# Design review: a minibinder against a bacterial PaaB family protein

The target is a bacterial protein of the PaaB family, associated with phenylacetic acid degradation.

Target sequence: MATGQLYEVFARRTRDEALGHVGTVNATSIDFARVYARTTYDEENWIEMVVVKRVAMVPVIELEPLVEFKEAD

Starting design, a helical minibinder of 83 residues: SPYQRRYEARAAELQARHEALLAEIIAANSTDPAIVQRFLDAAQQLEGEMAELDRAGEEPDEMLGNLMFQNKKLIEKLQRMLQ

Backbone model:
């Protein structure tokens, strides 16, 4: 099966709120990602929904990796 | 193994057909019930073939599971368009 790209989905229900993260979709093109986002997260009455490729998101603060454990004598 | 290679080839074929169908639906951009019904019939055929492959698998396949989920959502959308 062809590997897709991860797209993060942001949406809001009202003009008074900021776009919030609602989930992720995997798609092989932006056109498919737009459809998958709408159909996957279709239980709310969204007034705005956007997708962004995960790889286009530039980290500012990164998650700390799992601390390597080393045992002392 | 020969069985795993056949499984993977079949899964790739089903993914390609799902994506081709989706591309056709996007390009058609139509609410004509006859056109929507033909798309629904195709999506339902894919659903059956995906379910058959899923039953033939020895372990859960996340990529096939995601494909089946997306195809089911497509079916639901097409059904709503016909109501």
């Amino acid at each position: 099966m062809a590997t897709g790209q991860l797209y993060e989905v942001f949406a809001r229900r009202t003009r008074d709120e900021a776009l919030g993260h609602v989930g992720t979709v995997n798609a092989t093109s932006i056109d498919f990602a737009r459809v998958y986002a709408r159909t996957t997260y279709d239980e709310e009455n969204w007034i705005e929904m956007v997708v962004v490729k995960r790889v286009a998101m530039v980290p500012v603060i990164e998650l700390e990796p799992l601390v390597e454990f080393k045992e002392a004598d | 193994s020969p069985y795993q290679r056949r499984y993977e080839a079949r899964a790739a074929e089903l993914q390609a057909r799902h994506e081709a169908l989706l591309a056709e639906i996007i390009a058609a951009n139509s609410t004509d019930p006859a056109i929507v019904q033909r798309f629904l019939d195709a999506a339902q055929q894919l659903e059956g073939e995906m379910a058959e492959l899923d039953r033939a698998g020895e372990e859960p396949d996340e990529m096939l599971g995601n494909l089946m989920f997306q195809n089911k959502k497509l079916i639901e959308k097409l059904q709503r368009m016909l109501q």

The site centers on a helical stretch of the target carrying F32, V35, Y36, T39 and T40, with strands and loops alongside. At the start, binder helix 1 covers target F32, V35 and Y36 and reaches T28 and the N-terminus. Binder helix 3 meets target M1, Y36, T39, T40 and D42.

All structures and changes in binding described here are computed predictions, and none has been checked by experiment.

## 1. E19V

E19V, in binder helix 1, is predicted to leave binding about the same. Valine gives up the glutamate's hydrogen bond to target T28 and rests against F32, V35 and Y36. The binder shifts, moving its Q15 from the target's N-terminus to the backbone of N26 and T28. These changes may offset one another, and the starting design is kept.

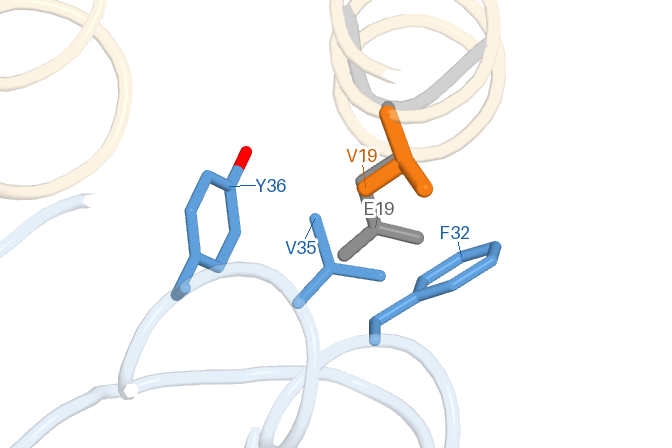
E19V with the old binder overlaid on the new pose, showing the old side chain in gray, the new in orange, and target F32, V35 and Y36 in blue. Each close-up shows one of several predicted models, with close polar atoms joined by dashes; only those that persist from model to model count as bonds in the text.

## 2. E19Y and A23F

Together, E19Y and A23F are predicted to weaken binding. Both original residues touch target F32, and the glutamate also bonds to target T28. The variant has no reliable pose, so crowding by two new rings is only a possible cause. Neither substitution is kept.

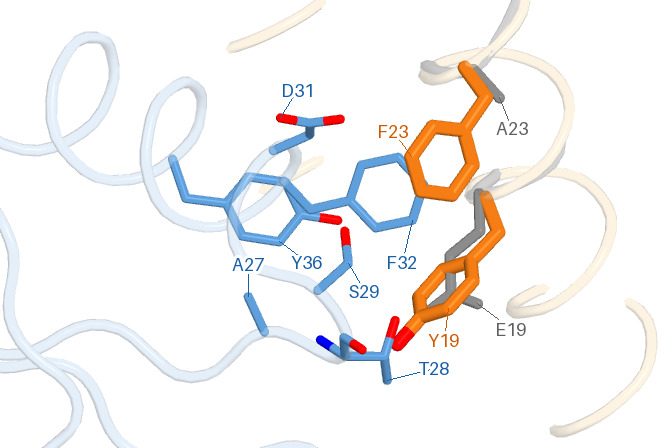
E19Y and A23F overlaid on the earlier pose, near target T28, F32 and Y36.

## 3. F69Y

F69Y, in binder helix 3, makes no clear difference to predicted binding. Either ring lies against target T40, and the added hydroxyl finds no partner. Binder A23 loses touch with target F32, and the starting design stays.

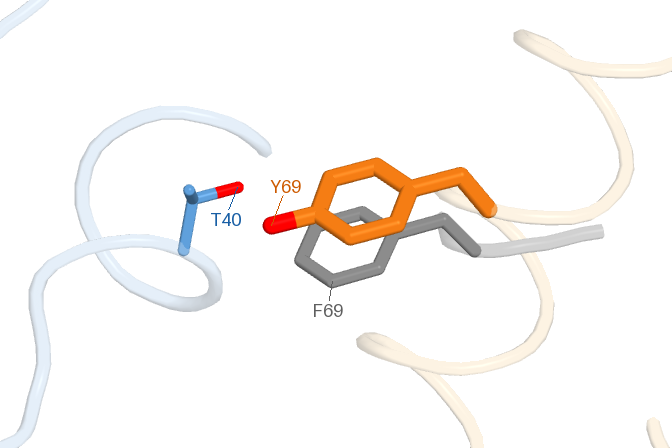
F69Y beside target T40.

## 4. L22I

Predicted binding holds level with L22I. Isoleucine keeps the leucine's hydrophobic contacts with target F32 and Y36 and adds V35. Elsewhere, binder N66 gains a hydrogen bond to target N26, while binder A23 and I26 leave target F32. The trade appears even and is not adopted.

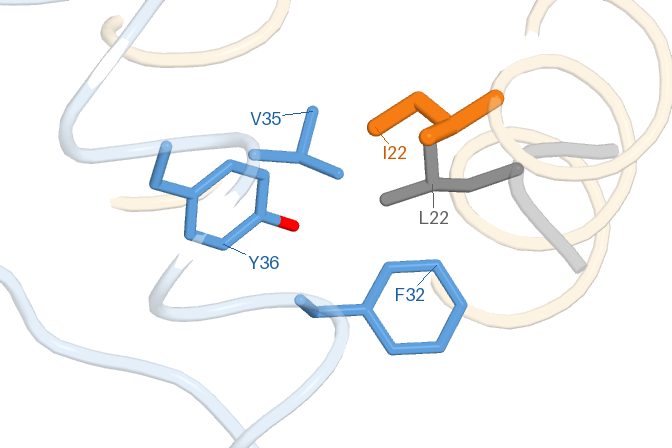
L22I with target F32, V35 and Y36.

## 5. E19K

E19K is predicted to strengthen binding and gives the best design so far. Like glutamate, lysine hydrogen-bonds to target T28 and touches F32. The pose shifts, however, and binder Q15 exchanges target M1 and A2 for hydrogen bonds to N26 and the G4 backbone. The gain may owe more to this repositioning than to the reversed charge itself.

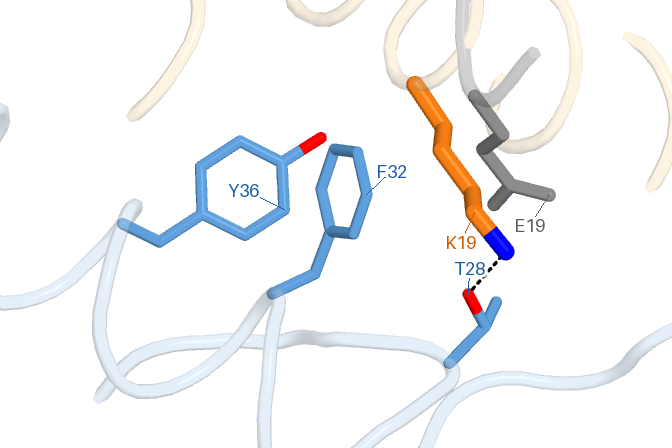
E19K with target T28, F32 and Y36.

## 6. E62D and Q70W

Combining E62D with Q70W brings a predicted loss, and both are dropped. In the current pose, binder E62 touches target L6 and forms a salt bridge with R54. Binder Q70 sits against target V25, N26 and Y36, bonding to the N26 backbone. Aspartate may be too short or tryptophan too bulky, but the variant cannot be placed reliably and the two effects are not separated.

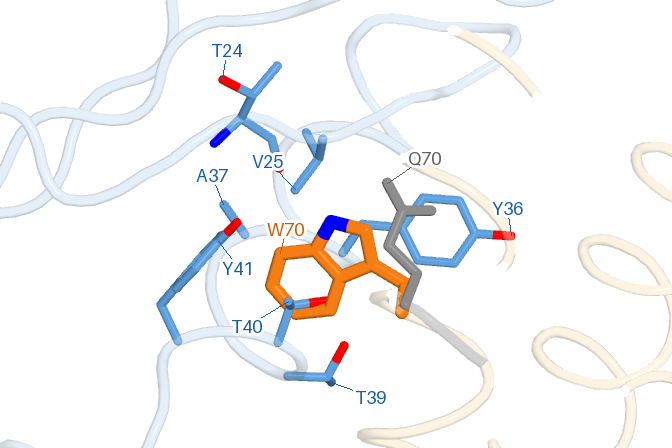
Q70W overlaid on the earlier pose, near target V25, Y36 and T40.

## 7. Q15Y

Q15Y is predicted to impair binding severely and is discarded. The glutamine hydrogen-bonds to target G4 and N26 and leans on T28. With tyrosine, no dependable pose emerges, possibly because a long, rigid ring does not fit this space.

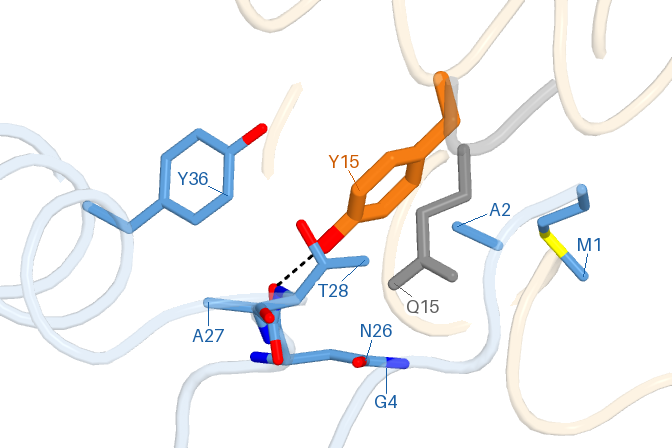
Q15Y among target G4, N26, A27 and T28.

## 8. K77H

A large predicted loss follows K77H, so lysine stays. Near the end of binder helix 3, it lies against target T39 and forms a salt bridge with D42. Histidine is shorter and mostly uncharged, so it may fail to engage that aspartate, though the variant's pose is too uncertain to tell.

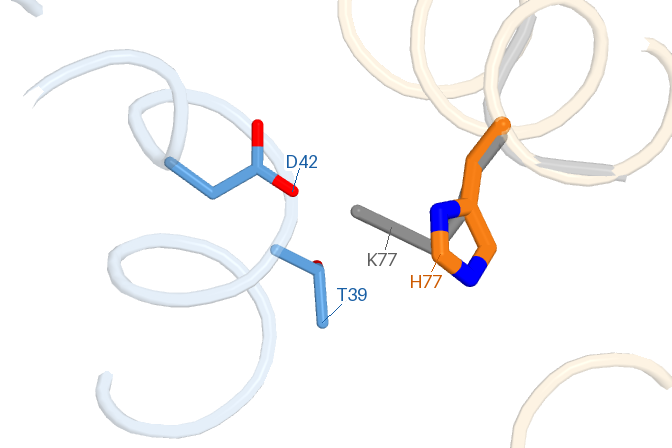
K77H overlaid on the earlier pose, beside target T39 and D42.

## 9. N66V

N66V yields a large predicted gain and joins E19K in the best design so far. The asparagine, in binder helix 3, touches target L6 and T24. Valine keeps both and extends to target V25 and N26. A compact nonpolar side chain probably fits these strands more closely and avoids the cost of burying an unpaired amide.

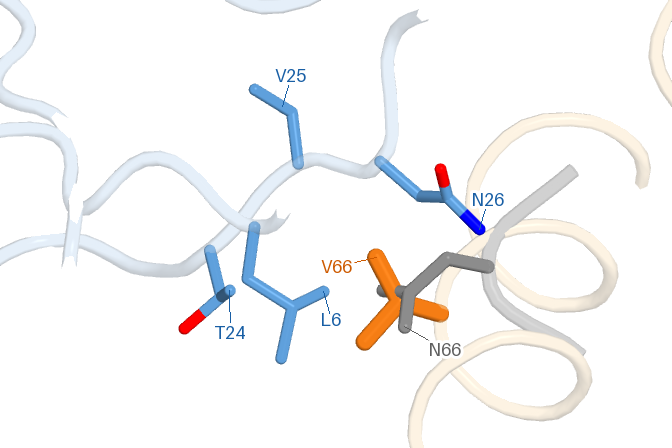
N66V with target L6, T24, V25 and N26.

## 10. K19E and M63Y

The pair K19E and M63Y is predicted to improve binding, and both enter the best design so far. The restored glutamate bonds to the side chain and backbone of target T28 and touches Y36 as well as F32. Tyrosine covers target G4, Q5 and L6 as methionine does, and its backbone keeps a hydrogen bond to N26.

Binder A23 and I26 also gain contact with target F32 and V35, respectively. Neither substitution can take sole credit, but glutamate's return suggests that the value of lysine in step 5 may depend on its surroundings.

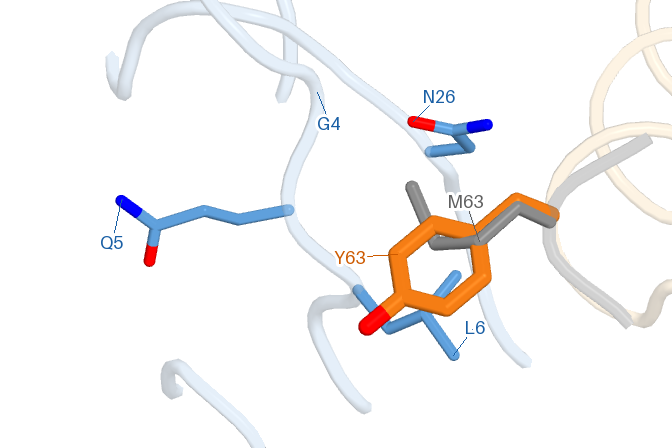
M63Y with target G4, Q5, L6 and N26.

## 11. Y63F

Y63F leaves predicted binding essentially unchanged. Phenylalanine covers the same target residues, G4, Q5 and L6, and preserves the backbone bond to N26. The hydroxyl therefore seems dispensable, although tyrosine is retained.

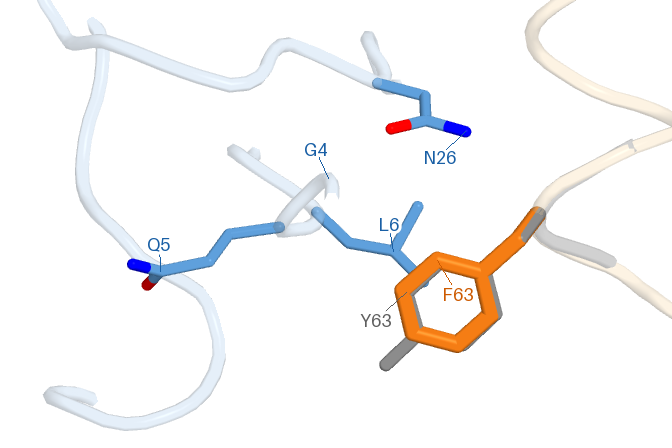
Y63F beside target G4, Q5, L6 and N26.

## 12. F69Q

F69Q is predicted to be neutral and is not carried forward. The ring rests on target T40 and Y41, whereas glutamine only grazes T40. Binder K73 gains a salt bridge with target D42, which may compensate, or the ring may simply contribute little.

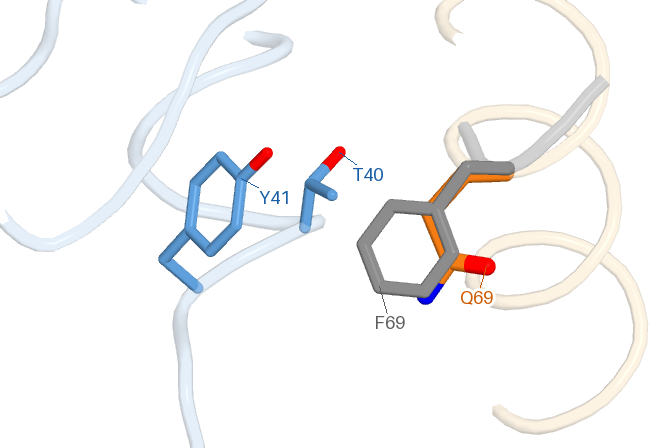
F69Q with target T40 and Y41.

## 13. Q15L

With Q15L, predicted binding stays about where it is, and glutamine remains. Leucine loses the hydrogen bond to target N26 but settles along N26, A27 and T28. Packing can apparently replace that bond, which points to size or shape as tyrosine's problem in step 7.

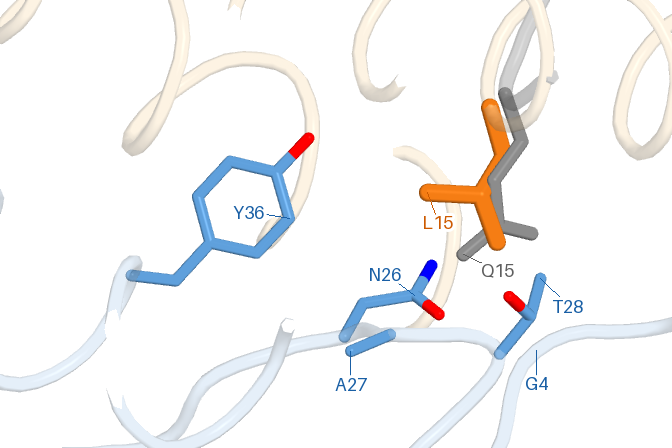
Q15L near target N26, A27 and T28.

## 14. Y63K and M68R

Y63K with M68R produces neither a predicted gain nor a loss, and the pair is set aside. Lysine keeps the contact with target L6 and the backbone bond to N26, and it hydrogen-bonds to the G4 backbone where the ring merely rests. Binder position 68 has no lasting target contact before or after. An aromatic residue seems optional at binder position 63.

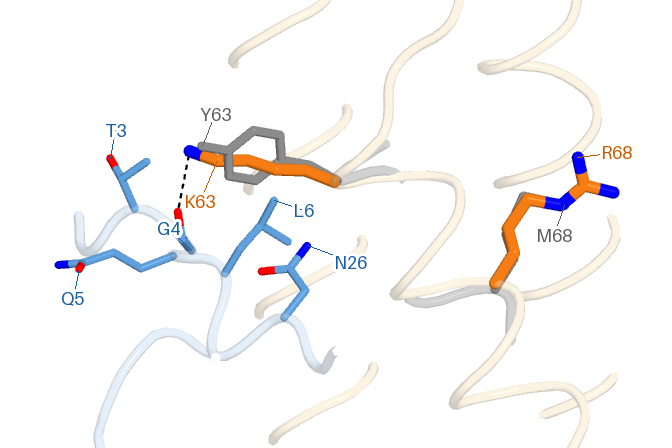
Y63K and M68R with target G4, Q5, L6 and N26.

## 15. K77Q

K77Q has little predicted effect and is not adopted. Glutamine replaces the salt bridge with hydrogen bonds to target D42 and the T39 backbone, while binder R80 picks up a salt bridge with that aspartate. Beside step 8, this suggests that reach and hydrogen bonding matter more here than charge alone.

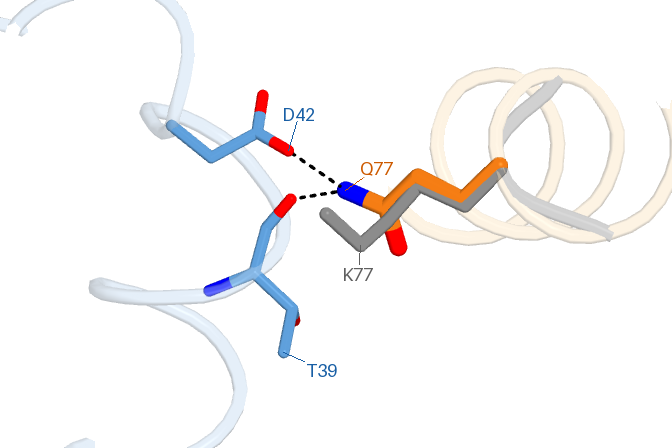
K77Q with target T39 and D42.

## 16. A9R

No appreciable change in binding is predicted for A9R. Neither side chain makes a persistent target contact from this early part of binder helix 1, which likely explains the result. Alanine stays.

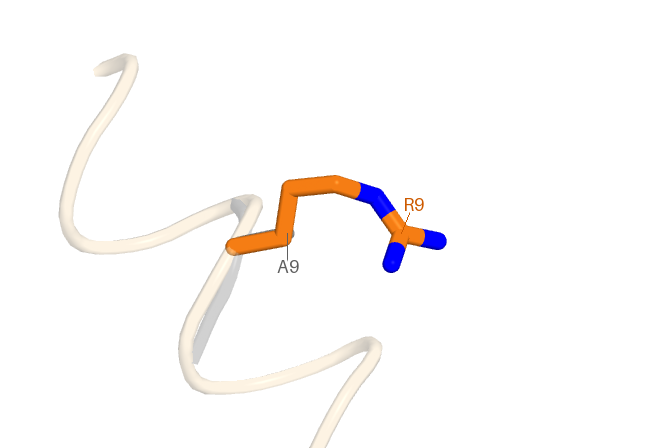
A9R, with no target residue near enough to draw.

## 17. V66W

V66W is predicted to weaken binding sharply and is rejected. Valine fits against target T24, V25 and N26, but tryptophan lies on Y36 instead and the binder shifts. Binder Q15 loses its hydrogen bond to target N26, and binder E19 loses its bond to the target T28 backbone. The indole is probably too large for the valine's place, disturbing both contacting helices.

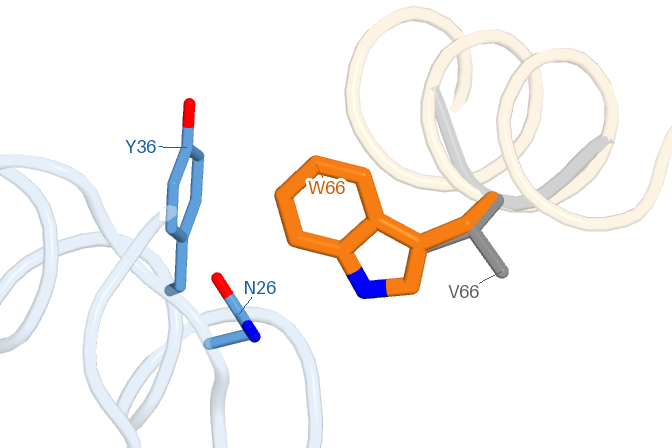
V66W near target N26 and Y36, with the old binder overlaid on the new pose.

## 18. A12L and L67P

A12L and L67P together give a large predicted loss, and neither is kept. Beforehand, binder A12 touches target M1, while binder L67 only brushes target N26 and Y36. The variant yields no trustworthy pose. Proline may disrupt helix 3 between binder V66 and Q70, but the bulkier leucine could also contribute.

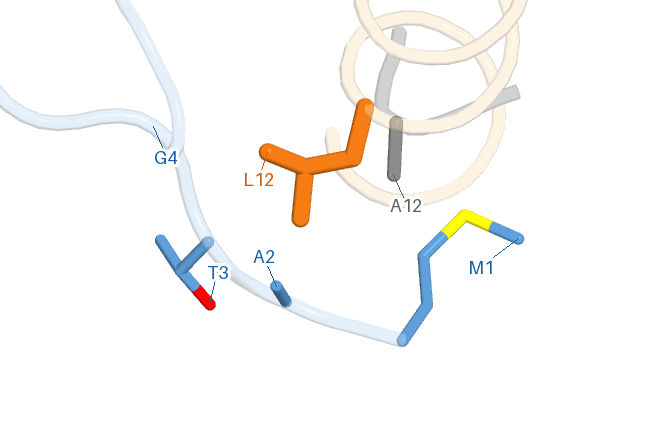
A12L overlaid on the earlier pose, near target M1, A2, T3 and G4.

## The resulting design and what the target favors

The best design overall comes from step 10 and is predicted to bind far more strongly than the starting design. It differs only by M63Y and N66V, since binder position 19 returns to glutamate.

Final sequence: SPYQRRYEARAAELQARHEALLAEIIAANSTDPAIVQRFLDAAQQLEGEMAELDRAGEEPDEYLGVLMFQNKKLIEKLQRMLQ

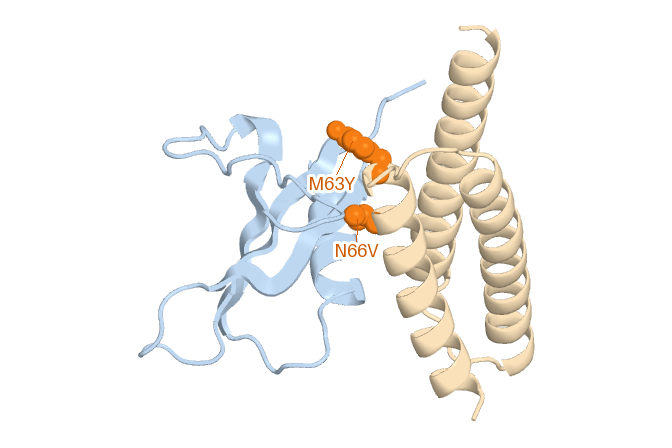
The final complex, with the target in pale blue, the binder in pale orange, and the M63Y and N66V side chains as orange spheres.

The predictions favor a binder whose two contacting helices span the target's helical face and neighboring strands. The clearest preference is at binder position 66, for a compact hydrophobic side chain such as valine against target T24, V25 and N26. Binder position 63 is more permissive, accepting tyrosine, phenylalanine or, alongside M68R, lysine, each with its backbone bonded to target N26. The modelled interface also pairs binder Q70 with the target N26 backbone and binder E62 with target R54, though their separate importance is untested.

On helix 1, the predictions favor hydrophobic cover of target F32, V35 and Y36 by binder L22, A23 and I26, with binder H18 bonding to target Y36. Binder position 15 suits a medium-sized glutamine or leucine. Binder position 19 bonds to target T28 as either glutamate or lysine, and the better choice may depend on context. Near target D42 and E43, the favored design uses long, flexible polar residues at binder positions 73 and 77, with lysine and glutamine comparable at 77. Binder positions 9, 68 and 69 tolerate the substitutions tried.

The predictions argue against large aromatics at binder positions 15 and 66, and against histidine at 77. On the less specific evidence of paired substitutions, they also disfavor rings at both 19 and 23, a shortened 62 with a bulky 70, and leucine at 12 with a proline inside helix 3.